Side-chain variants of a minibinder against flagellar protein FlaF

Target, FlaF from Rhodospirillales: MSQPIQIESLKIGEQDAFGLVEAAITLDQSRGDKARLAAALEQNLQLWVAIRTLVSDATSGLPDAVKTNLTRLSDFVADTTLKKGVEISDNTITTLVNVNLQISEGLLESANRT

Starting binder, 74 residues: SEEERRYRRRLRLRVLRIMERFARRLGPDERRRFLAALAELRANIDEDDDIFSRRVLRVLRAILAAFFGPEAAQ

In silico complex, binder last:
Amino acid sequence: MSQPIQIESLKIGEQDAFGLVEAAITLDQSRGDKARLAAALEQNLQLWVAIRTLVSDATSGLPDAVKTNLTRLSDFVADTTLKKGVEISDNTITTLVNVNLQISEGLLESANRT
Amino acid sequence: SEEERRYRRRLRLRVLRIMERFARRLGPDERRRFLAALAELRANIDEDDDIFSRRVLRVLRAILAAFFGPEAAQ
């Protein structure tokens, strides 16, 4: 009797890549509008908390170097969001956008692996 | 400013390139449909920010729904 393949675990990296792009767009569109920025930061933080949870899961199968990088970036996102919130600079918004797109690109490249 | 416009155009192009990589992983009919939608977005790369971002998000969510079903795209 065959067990169903765990499609969710393979596709979660791809789903996170979509989420990272969406959050990046939302952050970029929030410039100059503190209410929009608050919502975008919350959305982005929720995503990175979910990513951090995946990295912490012993069954994730991610390479150690990737886990280390994602952990470091999730700490940066959480620290930035929780300490300054809507008072972050425009340059910090740009940094968050670029981090999200870089990781999305990396997840897409790794999606060809089993 | 001109620098801000250049940055935004580069950002939009980067986002479209990532979305294209998603679309190319779909089956032939869906791939063709979404690559055409992405080409239309690229043709309007200098569109107003609110209009462009709404269109991009709509296409992105449609691609996500094609991969994982409509509930994933809400």
């Amino acid at each position: 009797m065959s067990q169903p393949i765990q499609i969710e675990s393979l596709k979660i990296g791809e789903q996170d890549a979509f989420g990272l792009v969406e959050a990046a767009i939302t952050l970029d569109q929030s410039r100059g509008d503190k209410a929009r920025l608050a919502a975008a930061l919350e959305q982005n933080l929720q995503l990175w908390v979910a990513i951090r949870t995946l990295v912490s899961d012993a069954t994730s199968g991610l390479p150690d170097a990737v886990k280390t990088n994602l952990t470091r970036l999730s700490d940066f996102v959480a620290d930035t969001t929780l300490k300054k919130g809507v008072e972050i600079s425009d340059n910090t918004i740009t940094t968050l956008v670029n981090v999200n797109l870089q990781i999305s690109e990396g997840l897409l490249e790794s999606a060809n692996r089993t | 400013s001109e620098e801000e416009r250049r940055y935004r155009r580069r950002l939009r192009l980067r986002v479209l390139r990532i979305m294209e990589r998603f679309a190319r992983r779909l089956g032939p009919d869906e791939r063709r449909r979404f690559l055409a939608a992405l080409a239309e977005l690229r043709a309007n790369i200098d569109e107003d920010d609110d209009i462009f971002s709404r269109r991009v998000l709509r296409v992105l969510r449609a691609i996500l729904a094609a991969f994982f079903g409509p509930e994933a795209a809400q």

The site is a largely helical face of FlaF, where nonpolar F18, V21, I25, L101 and L108 lie among acidic E14, E22, D28 and E105. The binder meets it with helices 1 and 3. All structures and effects described here come from computational prediction, and none is measured. Each candidate is built on and compared with the template, the best design so far.

1. R61->K, in helix 3, is predicted to be neutral. Lysine keeps the salt bridge that arginine makes with target E22, so either positive side chain appears to serve. The starting design remains the template.

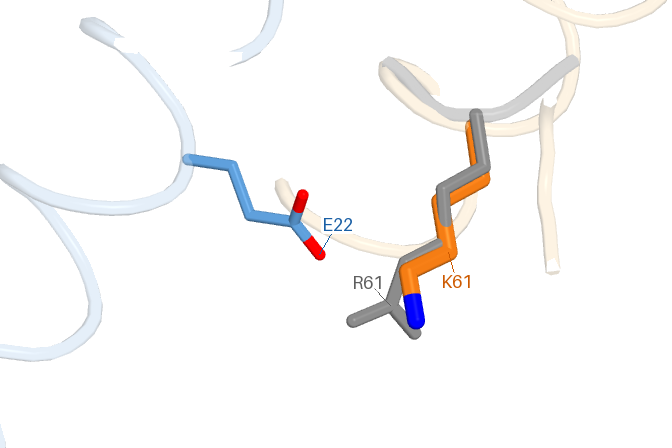
R61->K beside target E22, with the old side chain in gray, the new one in orange and target residues in blue. These views use one predicted model apiece and draw its polar contacts as dashes; the discussion ignores those that don't recur across predictions.

2. F67->R, in helix 3, is predicted to stabilize the complex greatly. Phenylalanine rests against target F18, whereas arginine lies along target E14 and forms a salt bridge with it. Binder F22 also gains contact with target V21, and binder R25 packs more closely against E14. These gains seem to outweigh the nearby like charge of target K11. This candidate becomes the template.

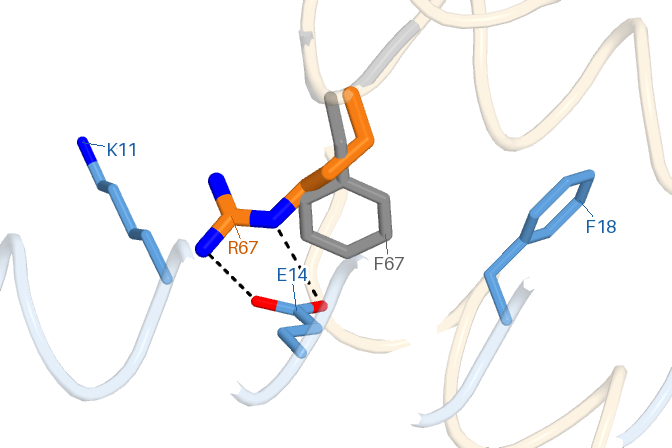
F67->R with target K11, E14 and F18.

3. With R67->N, the modelled interface deteriorates sharply. The short, neutral asparagine gives up the salt bridge to target E14 and only grazes target F18, while binder F22 loses target V21. Reach and positive charge probably both matter here, and R67 stays.

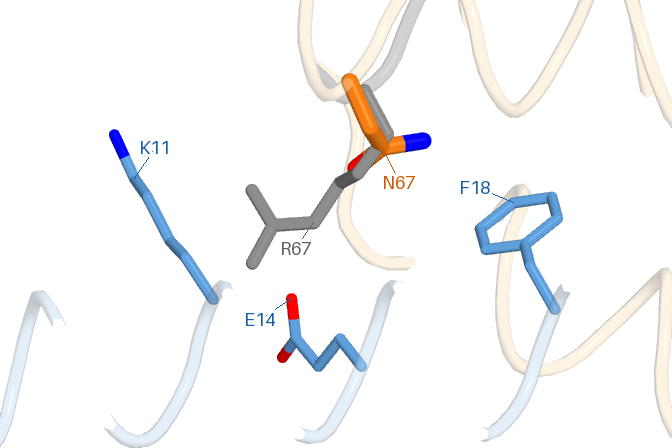
R67->N with target K11, E14 and F18.

4. R21->H, in helix 1, is predicted to be deleterious. Arginine leans on target L108 and pairs with target E109; histidine loses the pairing and hardly reaches L108. The template is unchanged.

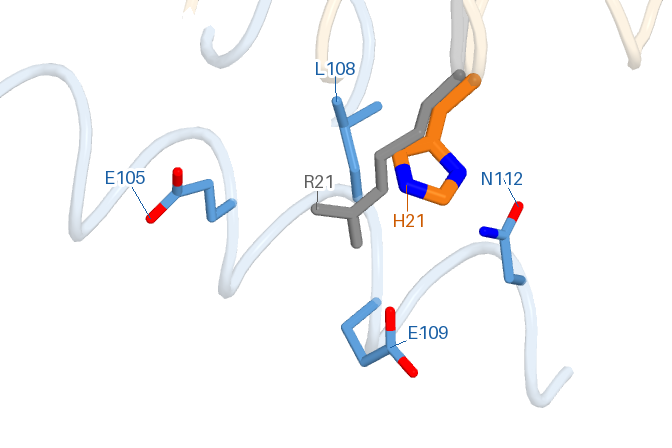
R21->H with target E105, L108, E109 and N112.

5. I18->A, in helix 1, is predicted to destabilize the complex severely. Isoleucine sits against target V21, L101 and E105, and a methyl group probably leaves that space underfilled. The candidate cannot be placed reliably on the target, so its contacts are unknown. I18 is kept.

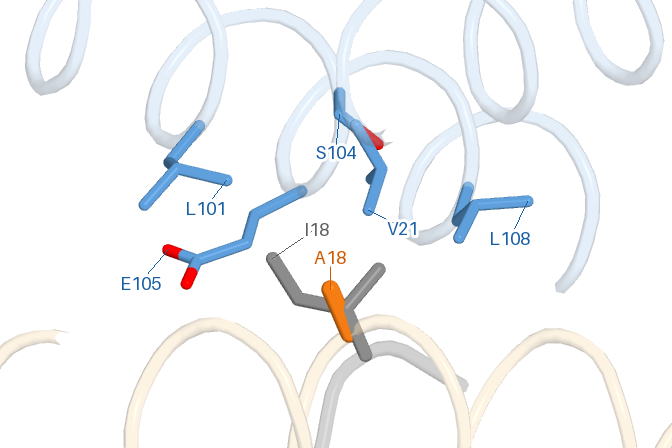
I18->A among target V21, L101, S104, E105 and L108.

6. L11->R and F22->K, both in helix 1, are together predicted to be strongly deleterious. In the template, L11 contacts target D28 and V97, and F22 meets target A17, F18, V21 and L108. No dependable binding geometry emerges for the candidate, which is dropped. Burying charge against nonpolar surface is a likely cost, but neither edit can be blamed alone.

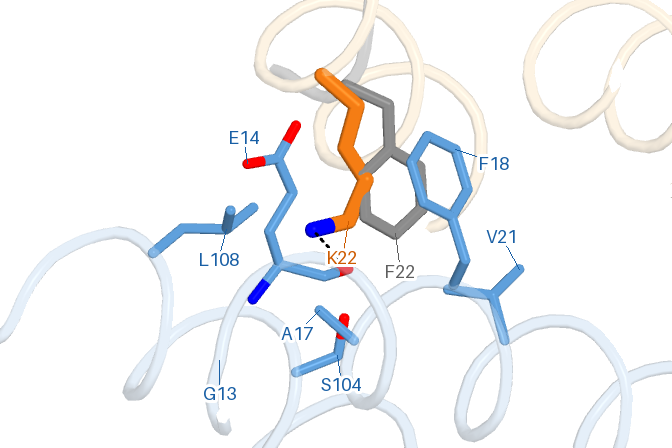
F22->K with nearby target residues, including A17, F18, V21 and L108.

7. F68->S, in helix 3, makes the modelled interface deteriorate greatly. The ring lies across target K11, E14 and Q15, a surface that small, polar serine presumably cannot cover. The binder's placement becomes uncertain, and F68 stays.

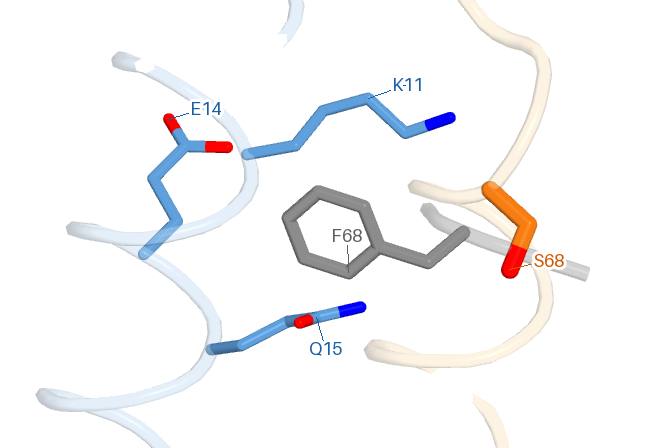
F68->S with target K11, E14 and Q15.

8. R21->G is predicted to be strongly beneficial. Glycine loses the salt bridge to target E109 and nearly all contact with target L108, while binder R14 gains a hydrogen bond to target N98. Histidine gives up the same contacts with the opposite outcome, so the local contacts do not explain the gain. G21 joins R67 in the template.

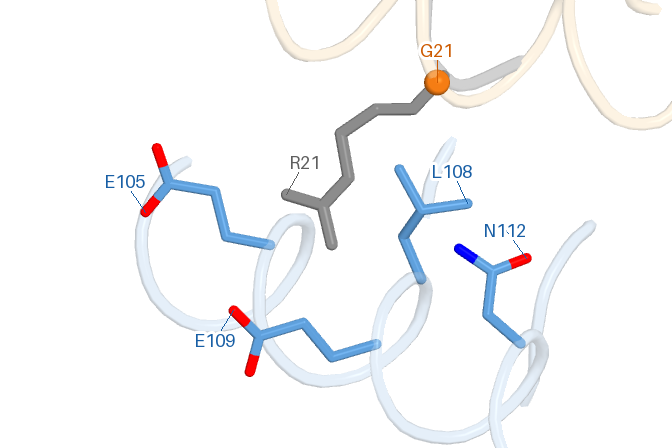
R21->G with target E105, L108, E109 and N112.

9. Combining F22->Y with R67->Q is predicted to destabilize the complex markedly. Tyrosine keeps target A17, F18 and L108 and hydrogen bonds to the backbone of target S104, but loses V21. Glutamine replaces the salt bridge to target E14 with a hydrogen bond. Binder R25 also loses its packing against E14, although binder L64 and F68 pick up target Q15 and K11, respectively. The lost charge pair may contribute, as in candidate 3, but the effects are not separated. Neither edit is kept.

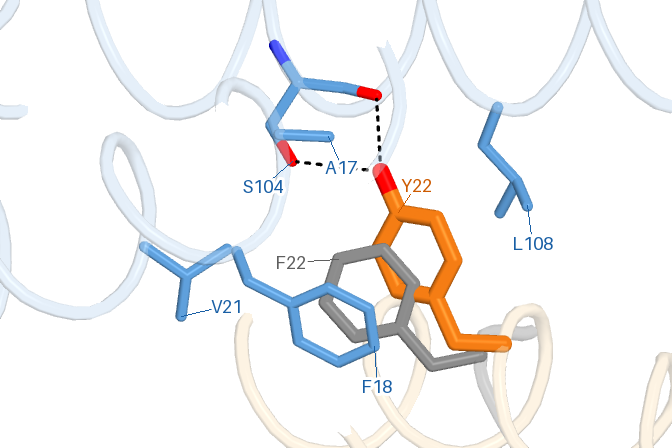
F22->Y among target A17, F18, V21, S104 and L108.

10. The modelled interface deteriorates with L11->I. Leucine contacts target D28, whereas isoleucine meets target L101 instead. Both are nonpolar and equal in size, so branching next to the backbone may suit this helical position less well. L11 stays.

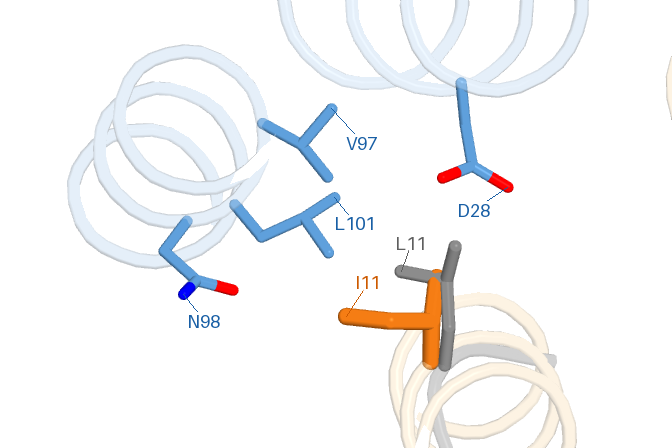
L11->I with target D28, V97, N98 and L101.

11. F68->Q is predicted to be highly deleterious. The ring in this template covers target E14, Q15 and F18, and the candidate has no trustworthy docked arrangement. Glutamine is longer than serine yet also fares badly, suggesting a need for broad nonpolar surface. F68 is retained.

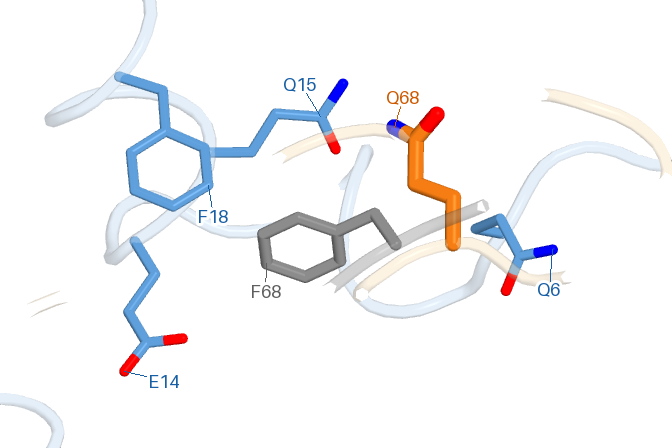
F68->Q with target Q6, E14, Q15 and F18.

12. With F22->M in helix 1 and R54->N in helix 3, the modelled interface improves. Flexible, nonpolar methionine keeps target A17, F18 and L108, though both this position and binder I18 lose target V21. R54 has no persistent partner, while asparagine hydrogen bonds to target Q29 as binder S53 loses its own bond there. Either edit could account for the gain, and both enter the template.

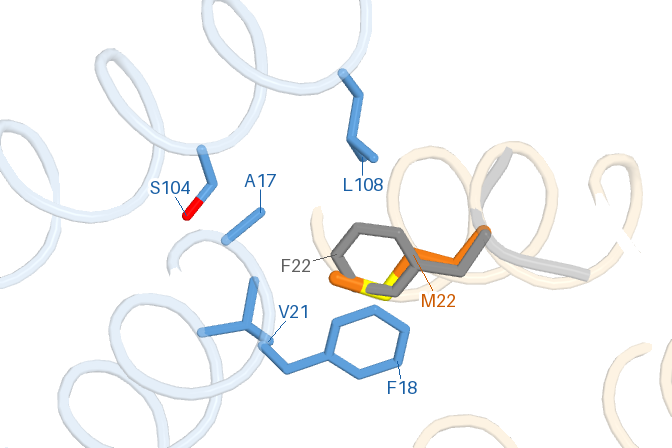
F22->M among target A17, F18, V21, S104 and L108.

13. The helix 3 pair L64->N and R67->K is predicted to destabilize the complex. Asparagine still touches target F18, and lysine preserves the packing and salt bridge with target E14, so the contacts offer no clear cause. A polar amide may suit the aromatic ring less well than leucine, or lysine may fit less well than arginine. The template stands.

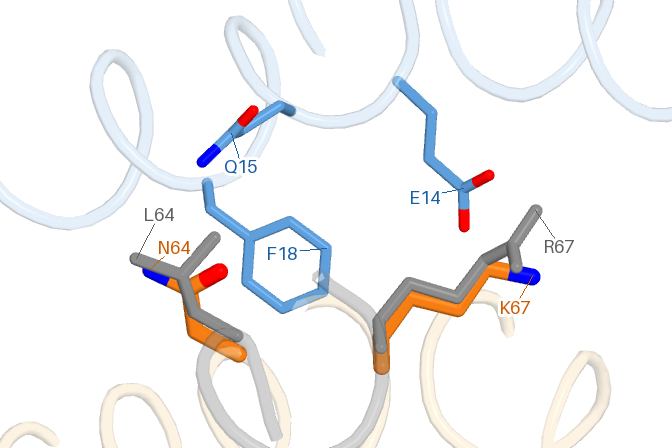
L64->N and R67->K with target E14, Q15 and F18.

14. R24->Y in helix 1 and V56->A in helix 3 leave the modelled interface about as good as before. Neither residue at position 24 engages the target consistently, and both at position 56 merely brush target I25. Binder R14 loses its hydrogen bond to target N98 at no evident net cost. The edits are not carried forward.

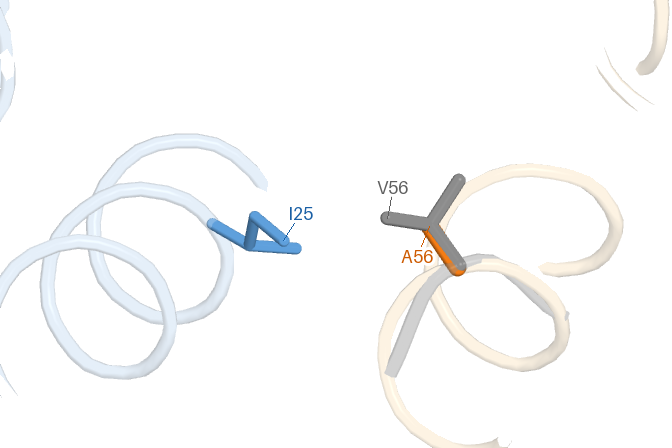
V56->A beside target I25.

15. D50->L with F68->T, both in helix 3, is predicted to be severely deleterious. In the template, D50 hydrogen bonds to target Q29 and forms a salt bridge with target R36, which leucine cannot do. Threonine removes the ring covering target E14, Q15 and F18. The candidate's position is unresolved, and it is set aside. The other F68 variants suggest that ring loss could suffice, leaving the role of D50 open.

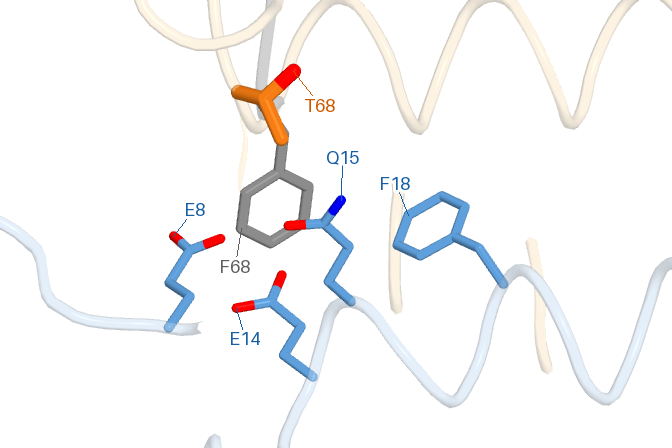
F68->T, with the variant laid onto the template's pose, near target E8, E14, Q15 and F18.

16. Y7->S and M22->I, in helix 1, together make the modelled interface deteriorate steeply. Y7 hydrogen bonds to target R31 and rests on target T94, while M22 fits against target A17, F18 and L108. Serine may be too short, or branched isoleucine the wrong shape, but there is no reliable model of the new contacts. Both edits are discarded.

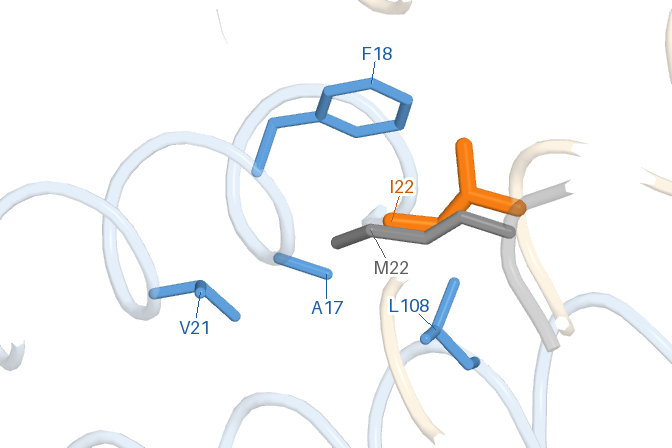
M22->I among target A17, F18, V21 and L108.

17. Y7->F plus R14->L, in helix 1, is predicted to destabilize the complex greatly. Phenylalanine lacks the hydroxyl that presumably bonds to target R31. R14 lies against target L101, bonds to N98 and pairs with E105, and leucine cannot supply either polar interaction. The candidate cannot be docked with confidence, and the share of each edit is unknown. The template is kept.

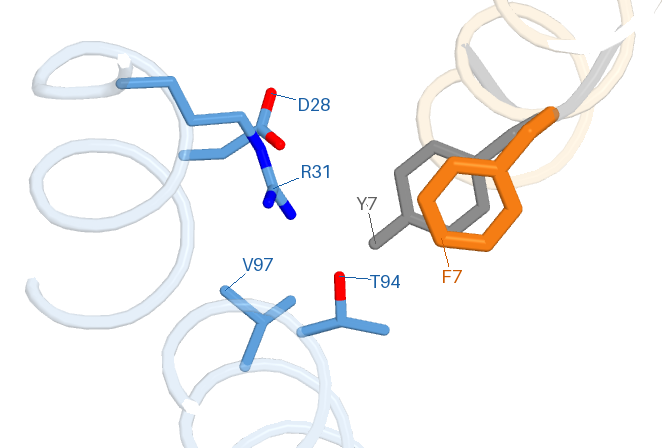
Y7->F, with the variant laid onto the template's pose, near target D28, R31, T94 and V97.

The best design overall is candidate 12, carrying R21->G, F22->M, R54->N and F67->R. Its interface is modelled with confidence and is predicted to be far more favorable than that of the starting binder.

Final binder: SEEERRYRRRLRLRVLRIMEGMARRLGPDERRRFLAALAELRANIDEDDDIFSNRVLRVLRAILAARFGPEAAQ

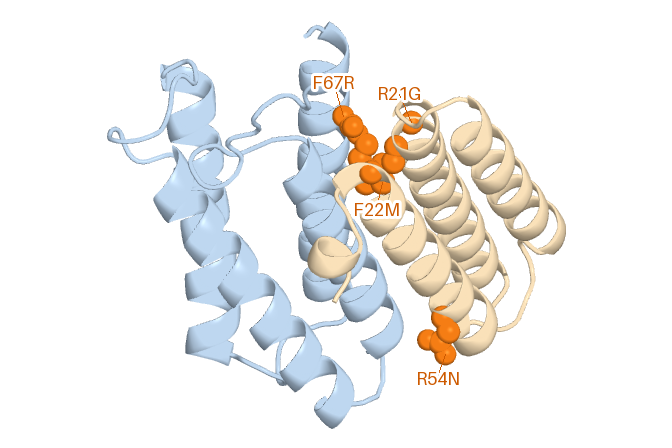
The final complex, with the target in pale blue, the binder in pale orange and side chains that differ from the start as orange spheres.

Against this face of FlaF, the predictions favor a nonpolar center bordered by positive side chains that reach the target's glutamates. The clearest evidence supports a bulky aliphatic residue at binder position 18 against target L101, arginine at 67 beside target E14, and phenylalanine at 68 over target E14, Q15 and F18. Leucine is preferred to isoleucine at 11, and either arginine or lysine at 61 serves target E22. At 21, glycine is favored over arginine and histidine for unclear reasons, so a modelled salt bridge is not always worth keeping.

Paired edits give more tentative support to methionine or phenylalanine at binder position 22, leucine at 64, and the polar contacts of binder Y7, R14, D50 and N54. Positions 24 and 56 appear tolerant. The predictions disfavor shrinking the nonpolar side chains at 18 and 68, putting polar or charged groups into the nonpolar center, and removing the positive charge at 67.